Mutating a nanobody against a Bacillaceae alpha/beta fold hydrolase

The starting design is a nanobody that sits against a strand and nearby loops of an alpha/beta fold hydrolase from Bacillaceae. The structures and binding effects here are all model predictions, so experiments could say otherwise.

Target: MKQTEIILPHYNKNEWLAASFTIPTNIHAILIVCHGLTGNKTGPQMFQKSLAKWLAEEQILVVRFDFRGSGDSSGIFYQTNFKEMITDTELVTNYIQKQYPNKKIFYSGLSIGAIVSTIVAIKKNAPGNIIISSDLAEGTFGTTTQTIRNGEFYLCKRFWEERSSINIRNMLKESSIKSKLFFGEKDSKVKKAAKDMNSILSSKSYKDMDHLFGDYKTRKKLAKDVAEFIKSCLEGL

Starting nanobody: QVQLVESGGGLVQAGGSLRLSCAASGFTDPIKVAAWYRQAPGKEREWVAAIGKSGSSTKYADSVKGRFTISRDNAKNTVYLQMNSLKPEDTAVYYCYVASKDIYWGQGTQVTVSA

The predicted pose of the binder on its target:
């Protein structure tokens, strides 16, 4: 297992994405990971970093990256928007396709990051799409600059306008990609959404687990369950 | 033939300063992003700072903010790292990193900060 940290130049040559690669000895599939809002490629309490280690033990190359405005990537958080996050994910996809042209690429996302990863997975006709702790909510989220995290952060008008225009559940319903939702049963909004989405995606729940998967042992089980989903998608090709 | 040559490393006392240079030659495409990484003995290589093509976009690791400054001279095809207020924990091999069409690493230069 090899860890590699790189800086990828963006299409705007003054911008870049910071990425981390967890590379198994033998690569059966590639997983690109989209972090949640206000997060980074390490994730809360090392969530995404820990999953990357366990998934690489299952022969999955894991690519974690920071969206522009987050972590070690260029840009400013308050300018974050969905068009940019989709473009960032596509840039990472294009880089990894060049490095491993014959490997299948899967997408995953946590919370808001799952909306981005699902959009890209549909666009790329991915063999599978992993959704973690996301209700994939639709509707109106606002048209003006708003604060989040009790005023600690704010996001520009464009983020909220783009969020409100995305009908992600309808996009999934119209697509043929295989998607699976993984969530903790204490995450009441996501639990309800899983029931509502029962006809468009499968799901797996974890008893006594919260939005961020706070329990280390359950995170390890999540990694194994994600690896099994990826394997099942590969066998169906 | 692409080459990255780091210079400016050495031994310095805590509180001192060093300036690293990375001269790039043999590139057929413009250098887009440049960065510095470092690796201390027994540790993983870590990112220190990055700079975009124009030089106006810079970012630093939290451990070096306010002490280190990355810059570039596009006419000389050279990337710099000014290191001030050096601490023993800054002791590492420092690597130049350049992205153009492809990604390139320098061979590294040793920086040693004595207490």
């Amino acid at each position: 297992m090899k860890q590699t940290e790189i800086i990828l130049p963006h299409y705007n040559k003054n911008e870049w994405l910071a990425a981390s690669f967890t590379i198994p000895t033998n690569i059966h599939a590639i997983l690109i990971v989209c972090h949640g809002l206000t997060g980074n490629k390490t994730g809360p309490q090392m969530f995404q970093k820990s999953l990357a280690k366990w998934l690489a033990e299952e022969q999955i190359l894991v690519v974690r990256f920071d969206f522009r405005g987050s972590g070690d990537s260029s840009g400013i958080f308050y300018q974050t928007n969905f068009k940019e996050m989709i473009t960032d994910t596509e840039l990472v996809t294009n880089y990894i396709q060049k490095q491993y042209p014959n490997k299948k690429i899967f997408y995953s996302g946590l919370s808001i990051g799952a909306i981005v990863s699902t959009i890209v997975a549909i666009k790329k006709n991915a063999p599978g799409n992993i959704i973690i702790s996301s209700d994939l909510a639709e509707g109106t989220f606002g048209t003006t600059t708003q604060t989040i995290r009790n005023g600690e952060f704010y996001l520009c008008k464009r983020f909220w306008e783009e969020r409100s225009s995305i009908n992600i559940r309808n996009m999934l319903k119209e697509s043929s990609i295989k998607s699976k939702l993984f969530f903790g049963e204490k995450d009441s909004k996501v639990k309800k959404a899983a029931k509502d989405m029962n006809s468009i995606l499968s799901s797996k729940s974890y008893k006594d687990m919260d939005h961020l998967f706070g329990d280390y042992k359950t995170r390890k089980k999540l990694a194994k369950d994600v690896a099994e989903f990826i394997k099942s998608c590969l066998e169906g090709l | 033939q692409v080459q990255l040559v780091e210079s400016g490393g050495g031994l310095v006392q805590a509180g001192g300063s060093l300036r690293l240079s990375c001269a790039a030659s043999g590139f057929t495409d413009p250098i887009k992003v440049a960065a510095w990484y470092r690796q201390a003995p027994g540790k993983e290589r870590e990112w220190v700072a990055a700079i975009g093509k124009s030089g106006s976009s810079t970012k630093y690791a939290d451990s070096v903010k306010g002490r280190f400054t990355i810059s570039r001279d596009n006419a000389k095809n050279t990337v710099y790292l000014q290191m001030n207020s050096l601490k023993p924990e800054d002791t590492a091999v420092y690597y130049c990193y350049v992205a153009s069409k492809d990604i390139y690493w320098g061979q590294g230069t040793q920086v040693t900060v004595s207490a």

Numbering runs sequentially along each chain, without an antibody scheme. The binder's Y37 and Y97 hydrogen bond to the backbone of target I7, while its V33 and A99 rest against target P9. CDR2 meets the target's K13, N14 and W16, with binder K59 reaching the backbone of target G71 and S73. Each mutant is made from the best design so far, which I'll call the parent.

A99W gives an interface predicted to be better than the parent's. Alanine at this CDR3 position touches only target P9, whereas tryptophan also reaches L8 and Y95. Covering more nonpolar surface probably outweighs the contact lost between binder W47 and target I7. This mutant becomes the parent.

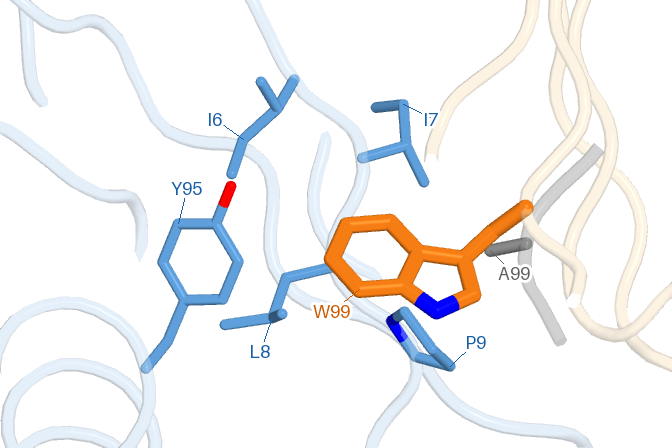
A99W beside target L8, P9 and Y95, with the old side chain in gray, the new one in orange and target residues in blue. Each close-up shows one of several predicted models, with close polar atoms joined by dashes; only those that persist from model to model count as bonds in the text.

With G52S, recognition of the target is expected to deteriorate. The CDR2 glycine only grazes target K13, N14 and W16. Serine adds a hydrogen bond to N14, but binder K53 and S54 lose their backbone hydrogen bonds to the K13/N14 loop, apparently a poor trade here. Glycine stays.

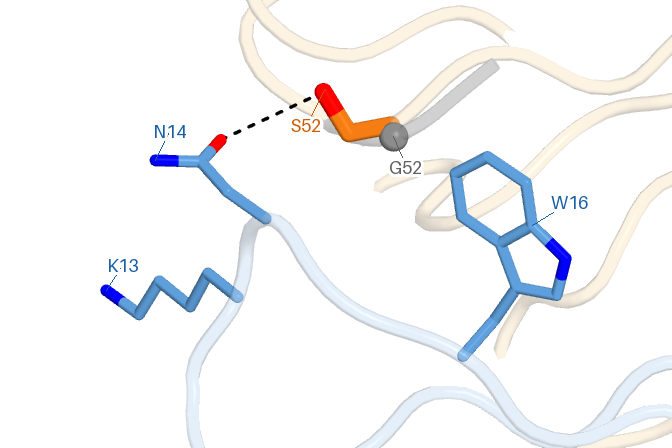
G52S with target K13, N14 and W16.

K53E tightens the binder's predicted grip. Both lysine and glutamate lie against target K13 and make a backbone hydrogen bond to N14. The backbone bond to K13 goes, while binder Y37 gains contact with target E5. No salt bridge forms, but removing a positive charge beside a target lysine plausibly helps. K53E is carried forward.

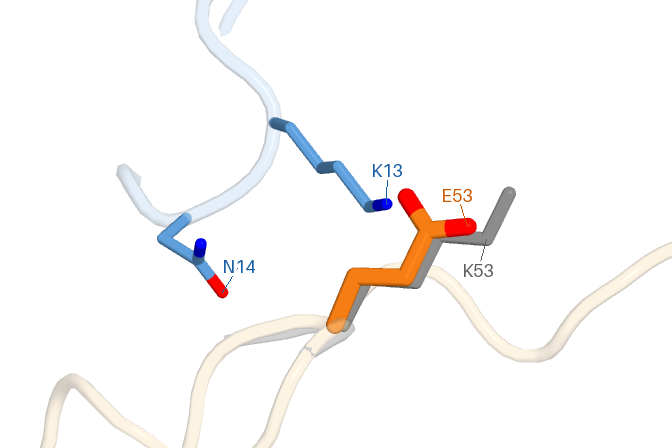
K53E with target K13 and N14.

G52S+S54D is predicted to roughly match the parent as a binder. S52 rests against target N14 and W16, while D54 touches K13 and N14 without the old serine's hydrogen bonds to N14. Binder E53 shifts its backbone bond from N14 to K13. Gains and losses may cancel, and neither mutation is kept.

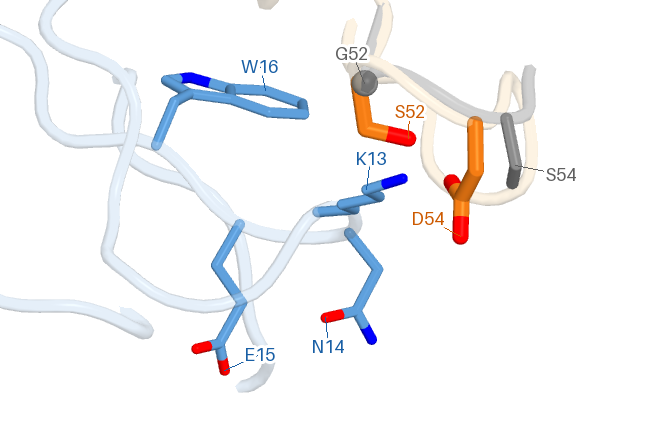
G52S+S54D with target K13, N14 and W16.

For E53H, the interface is likely worse than the parent's in the model. Histidine still touches target K13, but its backbone bonds to K13 instead of N14, and binder Y37 loses target E5. That resembles the lysine arrangement and fits a preference for negative charge here. E53 stays.

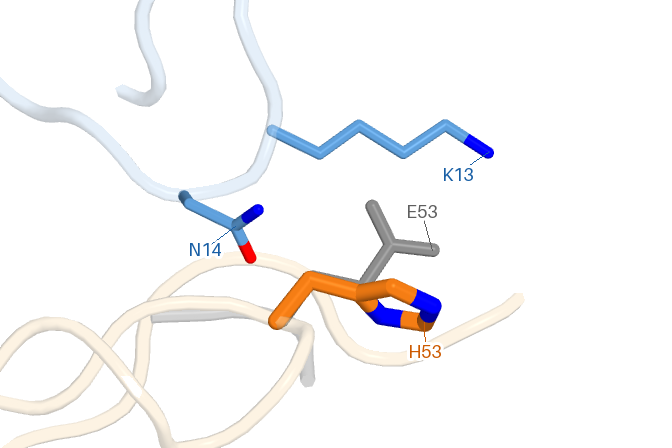
E53H with target K13 and N14.

Should K32E be made, predicted recognition continues about as before. This CDR1 residue leans on target P9 as either lysine or glutamate, so its charge seems to matter little. The parent keeps K32.

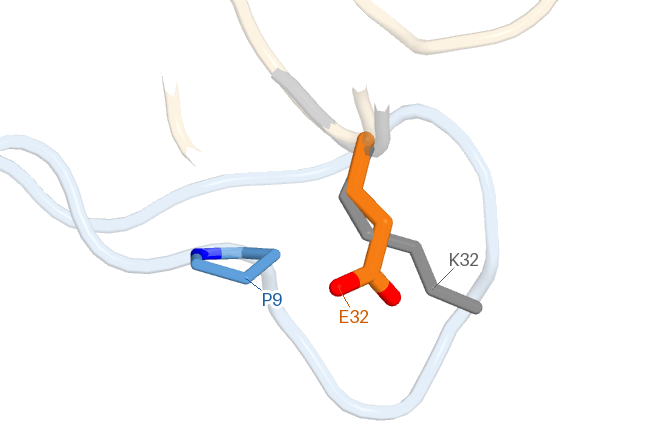
K32E with target P9.

The reversion W99A leaves the modelled grip about where it was. Alanine retains target P9 and gives up L8 and Y95. The contacts don't explain why that costs so little when tryptophan helped earlier, though the parent now carries E53. W99 stays, with its benefit less certain.

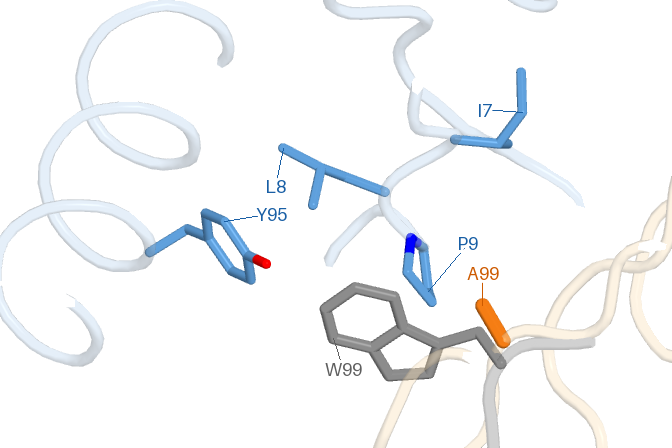
W99A with target L8, P9 and Y95.

If K32W goes ahead, the parent is predicted to be the better binder. Tryptophan adds target K13 to the P9 contact and binder E53 gains a backbone bond to K13, but binder Y37 loses target E5. The bulky ring may nudge the binder out of position, and it is not kept.

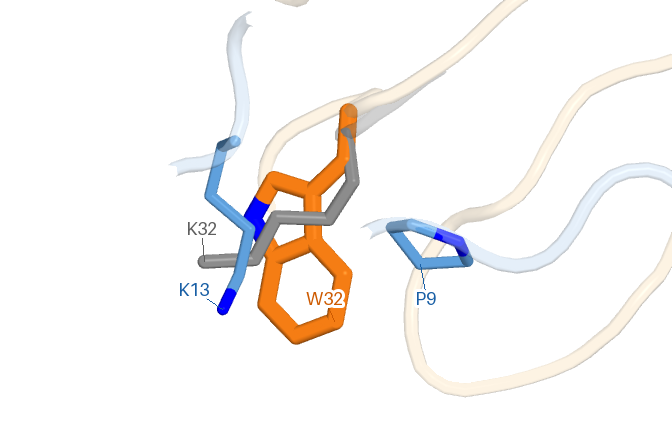
K32W with target P9 and K13.

S57N yields a computed interface about equal to the parent's. Asparagine preserves this CDR2 serine's hydrogen bond to the backbone of target N14 and leans on W16 instead of N14. Either neutral polar side chain seems adequate, and serine remains.

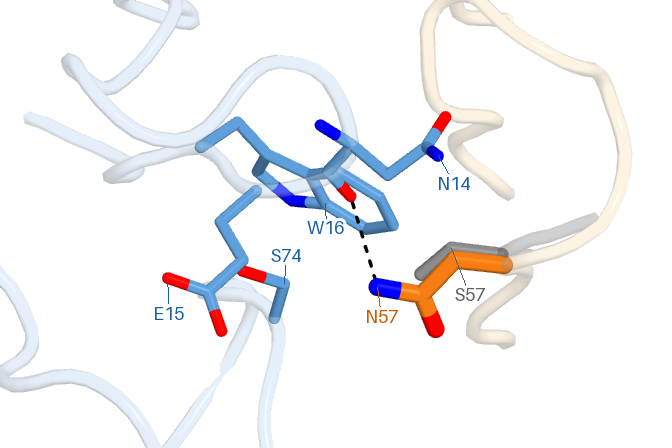
S57N with target N14 and W16.

With S57D, predicted recognition gets worse. Aspartate still touches target N14 but loses the bond to its backbone. Serine and asparagine can both donate a hydrogen bond, while a charged aspartate side chain cannot, which may account for the difference. The parent is unchanged.

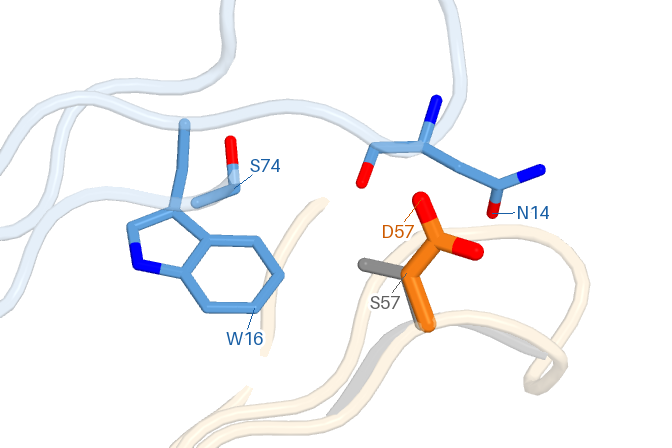
S57D with target N14 and W16.

K59F greatly loosens the predicted grip. This CDR2 lysine lies along target W16 and hydrogen bonds to the backbone of G71 and S73. With phenylalanine the binder cannot be placed reliably, so there are no new contacts to read. A ring with no hydrogen bond donor presumably cannot replace the lysine's amine. K59 stays.

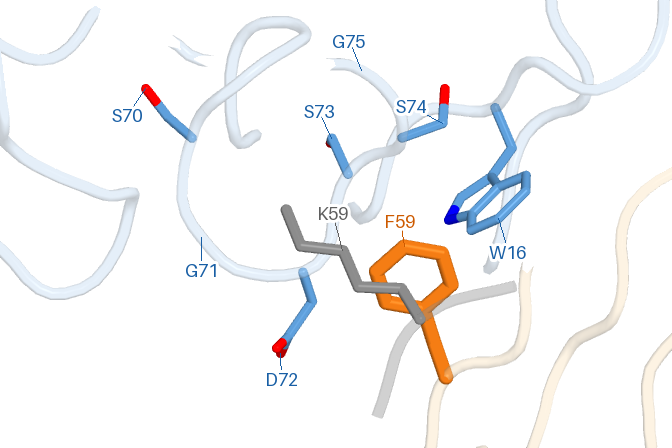
K59F with target W16, G71 and S73.

K32E+G52S is expected to bind about as well as the parent. E32 keeps the contact with target P9, and S52 settles against N14. Binder S56 gains a hydrogen bond to N14, but E53 and S54 lose their backbone bonds to it, and E53 leaves target K13. The rearrangement brings no clear gain and is dropped.

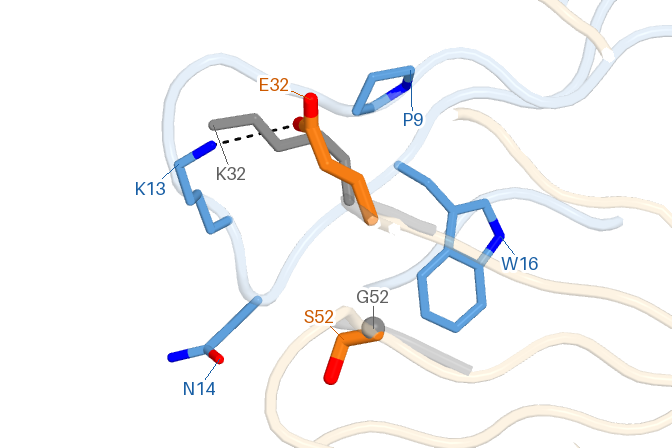
K32E+G52S with target P9, K13, N14 and W16.

G52R makes the predicted interface far worse. Glycine sits just within reach of target N14 and W16, and with arginine no trustworthy binding arrangement emerges. There is probably too little room for such a long, charged side chain. The parent stands.

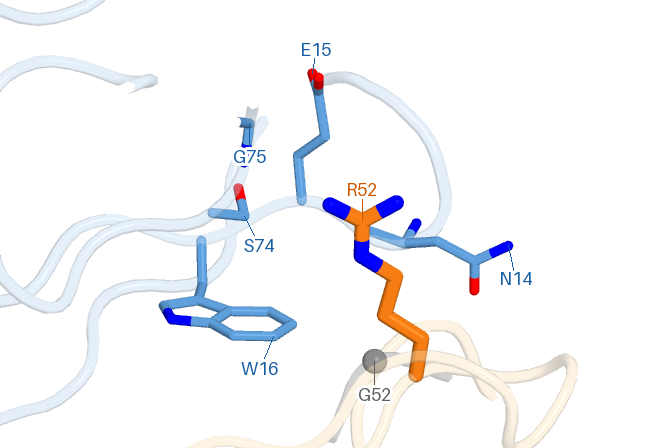
G52R with target N14 and W16.

Making G52S+I103P improves predicted recognition. S52 rests against target N14 and W16, and binder S56 gains a hydrogen bond to N14, while E53 and S54 lose their backbone bonds to it and E53 leaves target K13. In CDR3, isoleucine's contact with target I6 gives way to proline only brushing I6 and Y95, and binder W105 now reaches target E5. Proline may reshape the loop usefully, but it is not tested alone, so the credit belongs to the pair. This mutant is the new parent.

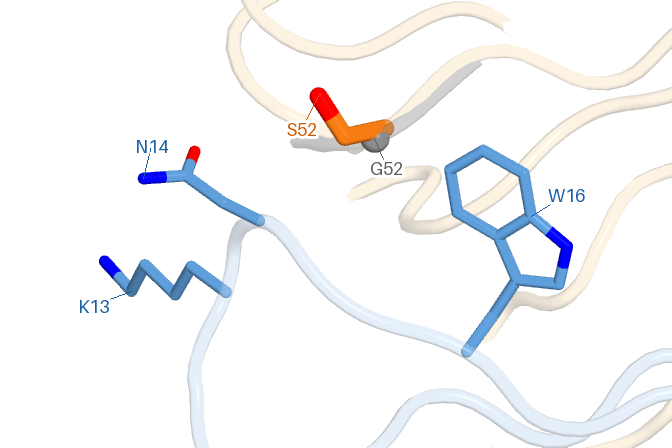
G52S with target K13, N14 and W16.

S52N keeps the computed grip roughly as it was. Asparagine hydrogen bonds to target N14 but loses serine's contact with W16, and binder S54 gives up its own bond to N14. Farther off, binder E44 forms a salt bridge with the target's K53, and binder K59 touches target S73. These exchanges seem to even out, and S52 stays.

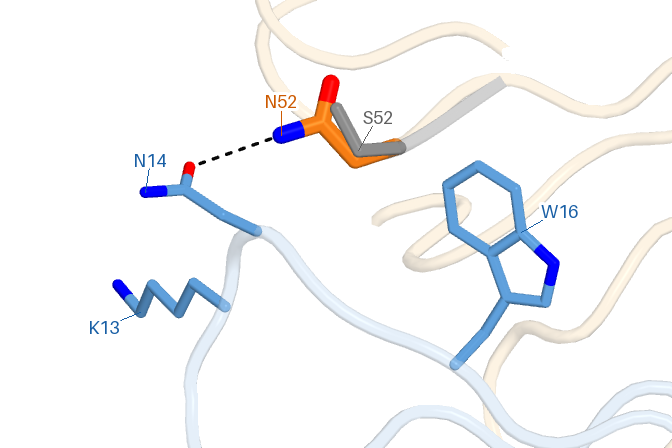
S52N with target N14 and W16.

If A50W+K59N goes ahead, the parent is predicted to bind far better. Both original residues touch target W16, and the mutant has no dependable modelled position. Tryptophan may crowd W16, and asparagine may be too short to reach target G71 and S73, but the two effects cannot be separated. Neither mutation is kept.

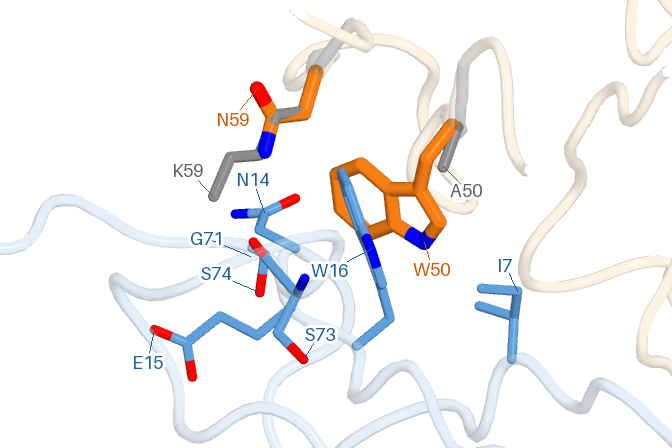
A50W+K59N laid onto the parent's pose, with target W16, G71 and S73.

S57P+W99V gives a much poorer predicted interface than the parent. Proline touches target N14 without serine's bond to its backbone, and valine keeps only P9 of tryptophan's contacts with target I6, L8, P9 and Y95. Binder S56 also loses its bond to N14 and W105 loses target E5, though E53 regains target K13. Both patches suffer, and since W99A was tolerated earlier, I wouldn't blame the smaller residue at 99 alone. The pair is dropped.

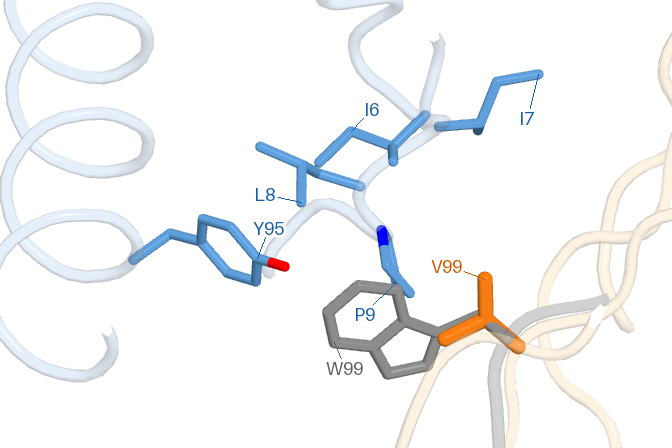
W99V with target I6, L8, P9 and Y95.

The best design overall carries G52S+K53E+A99W+I103P. It is predicted to bind far better than the starting design, and its interface is modelled with confidence.

Final nanobody: QVQLVESGGGLVQAGGSLRLSCAASGFTDPIKVAAWYRQAPGKEREWVAAISESGSSTKYADSVKGRFTISRDNAKNTVYLQMNSLKPEDTAVYYCYVWSKDPYWGQGTQVTVSA

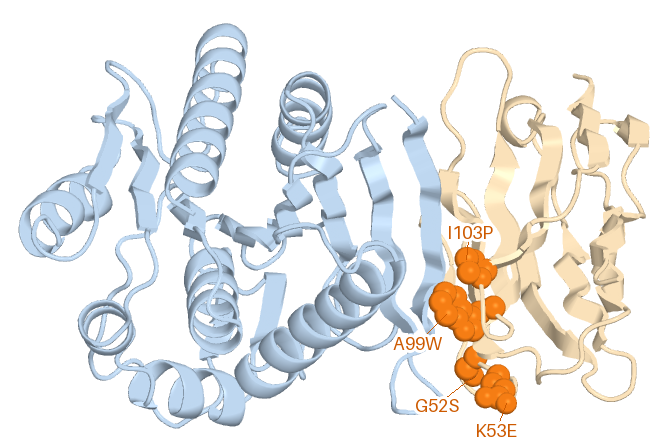
The final complex, with the target in pale blue, the binder in pale orange and side chains that differ from the start as orange spheres.

For this target, the predictions favor nonpolar and aromatic cover over the strand from E5 to P9, supplied by binder V33, Y37, Y97, W99 and W105, with Y97 also bonding to the backbone of target I7. Tryptophan at 99 extends that cover to target Y95, although alanine does about as well in one background. At the edges, binder W47 meets target D72, and E44 pairs with target K49 in the final model.

Around target N14, the models prefer small polar side chains, with serines at binder 54, 56 and 57 supplying hydrogen bonds and asparagine acceptable at 52 or 57. Glutamate is favored over lysine or histidine at 53, and serine at 52 comes out ahead only together with P103. Binder K59, which lies along target W16 and bonds to the backbone of G71 and S73, looks especially worth preserving, along with the small A50 beside W16. The predictions argue against tryptophan at 32, arginine at 52, aspartate at 57 and phenylalanine at 59, as well as the pairs A50W+K59N and S57P+W99V.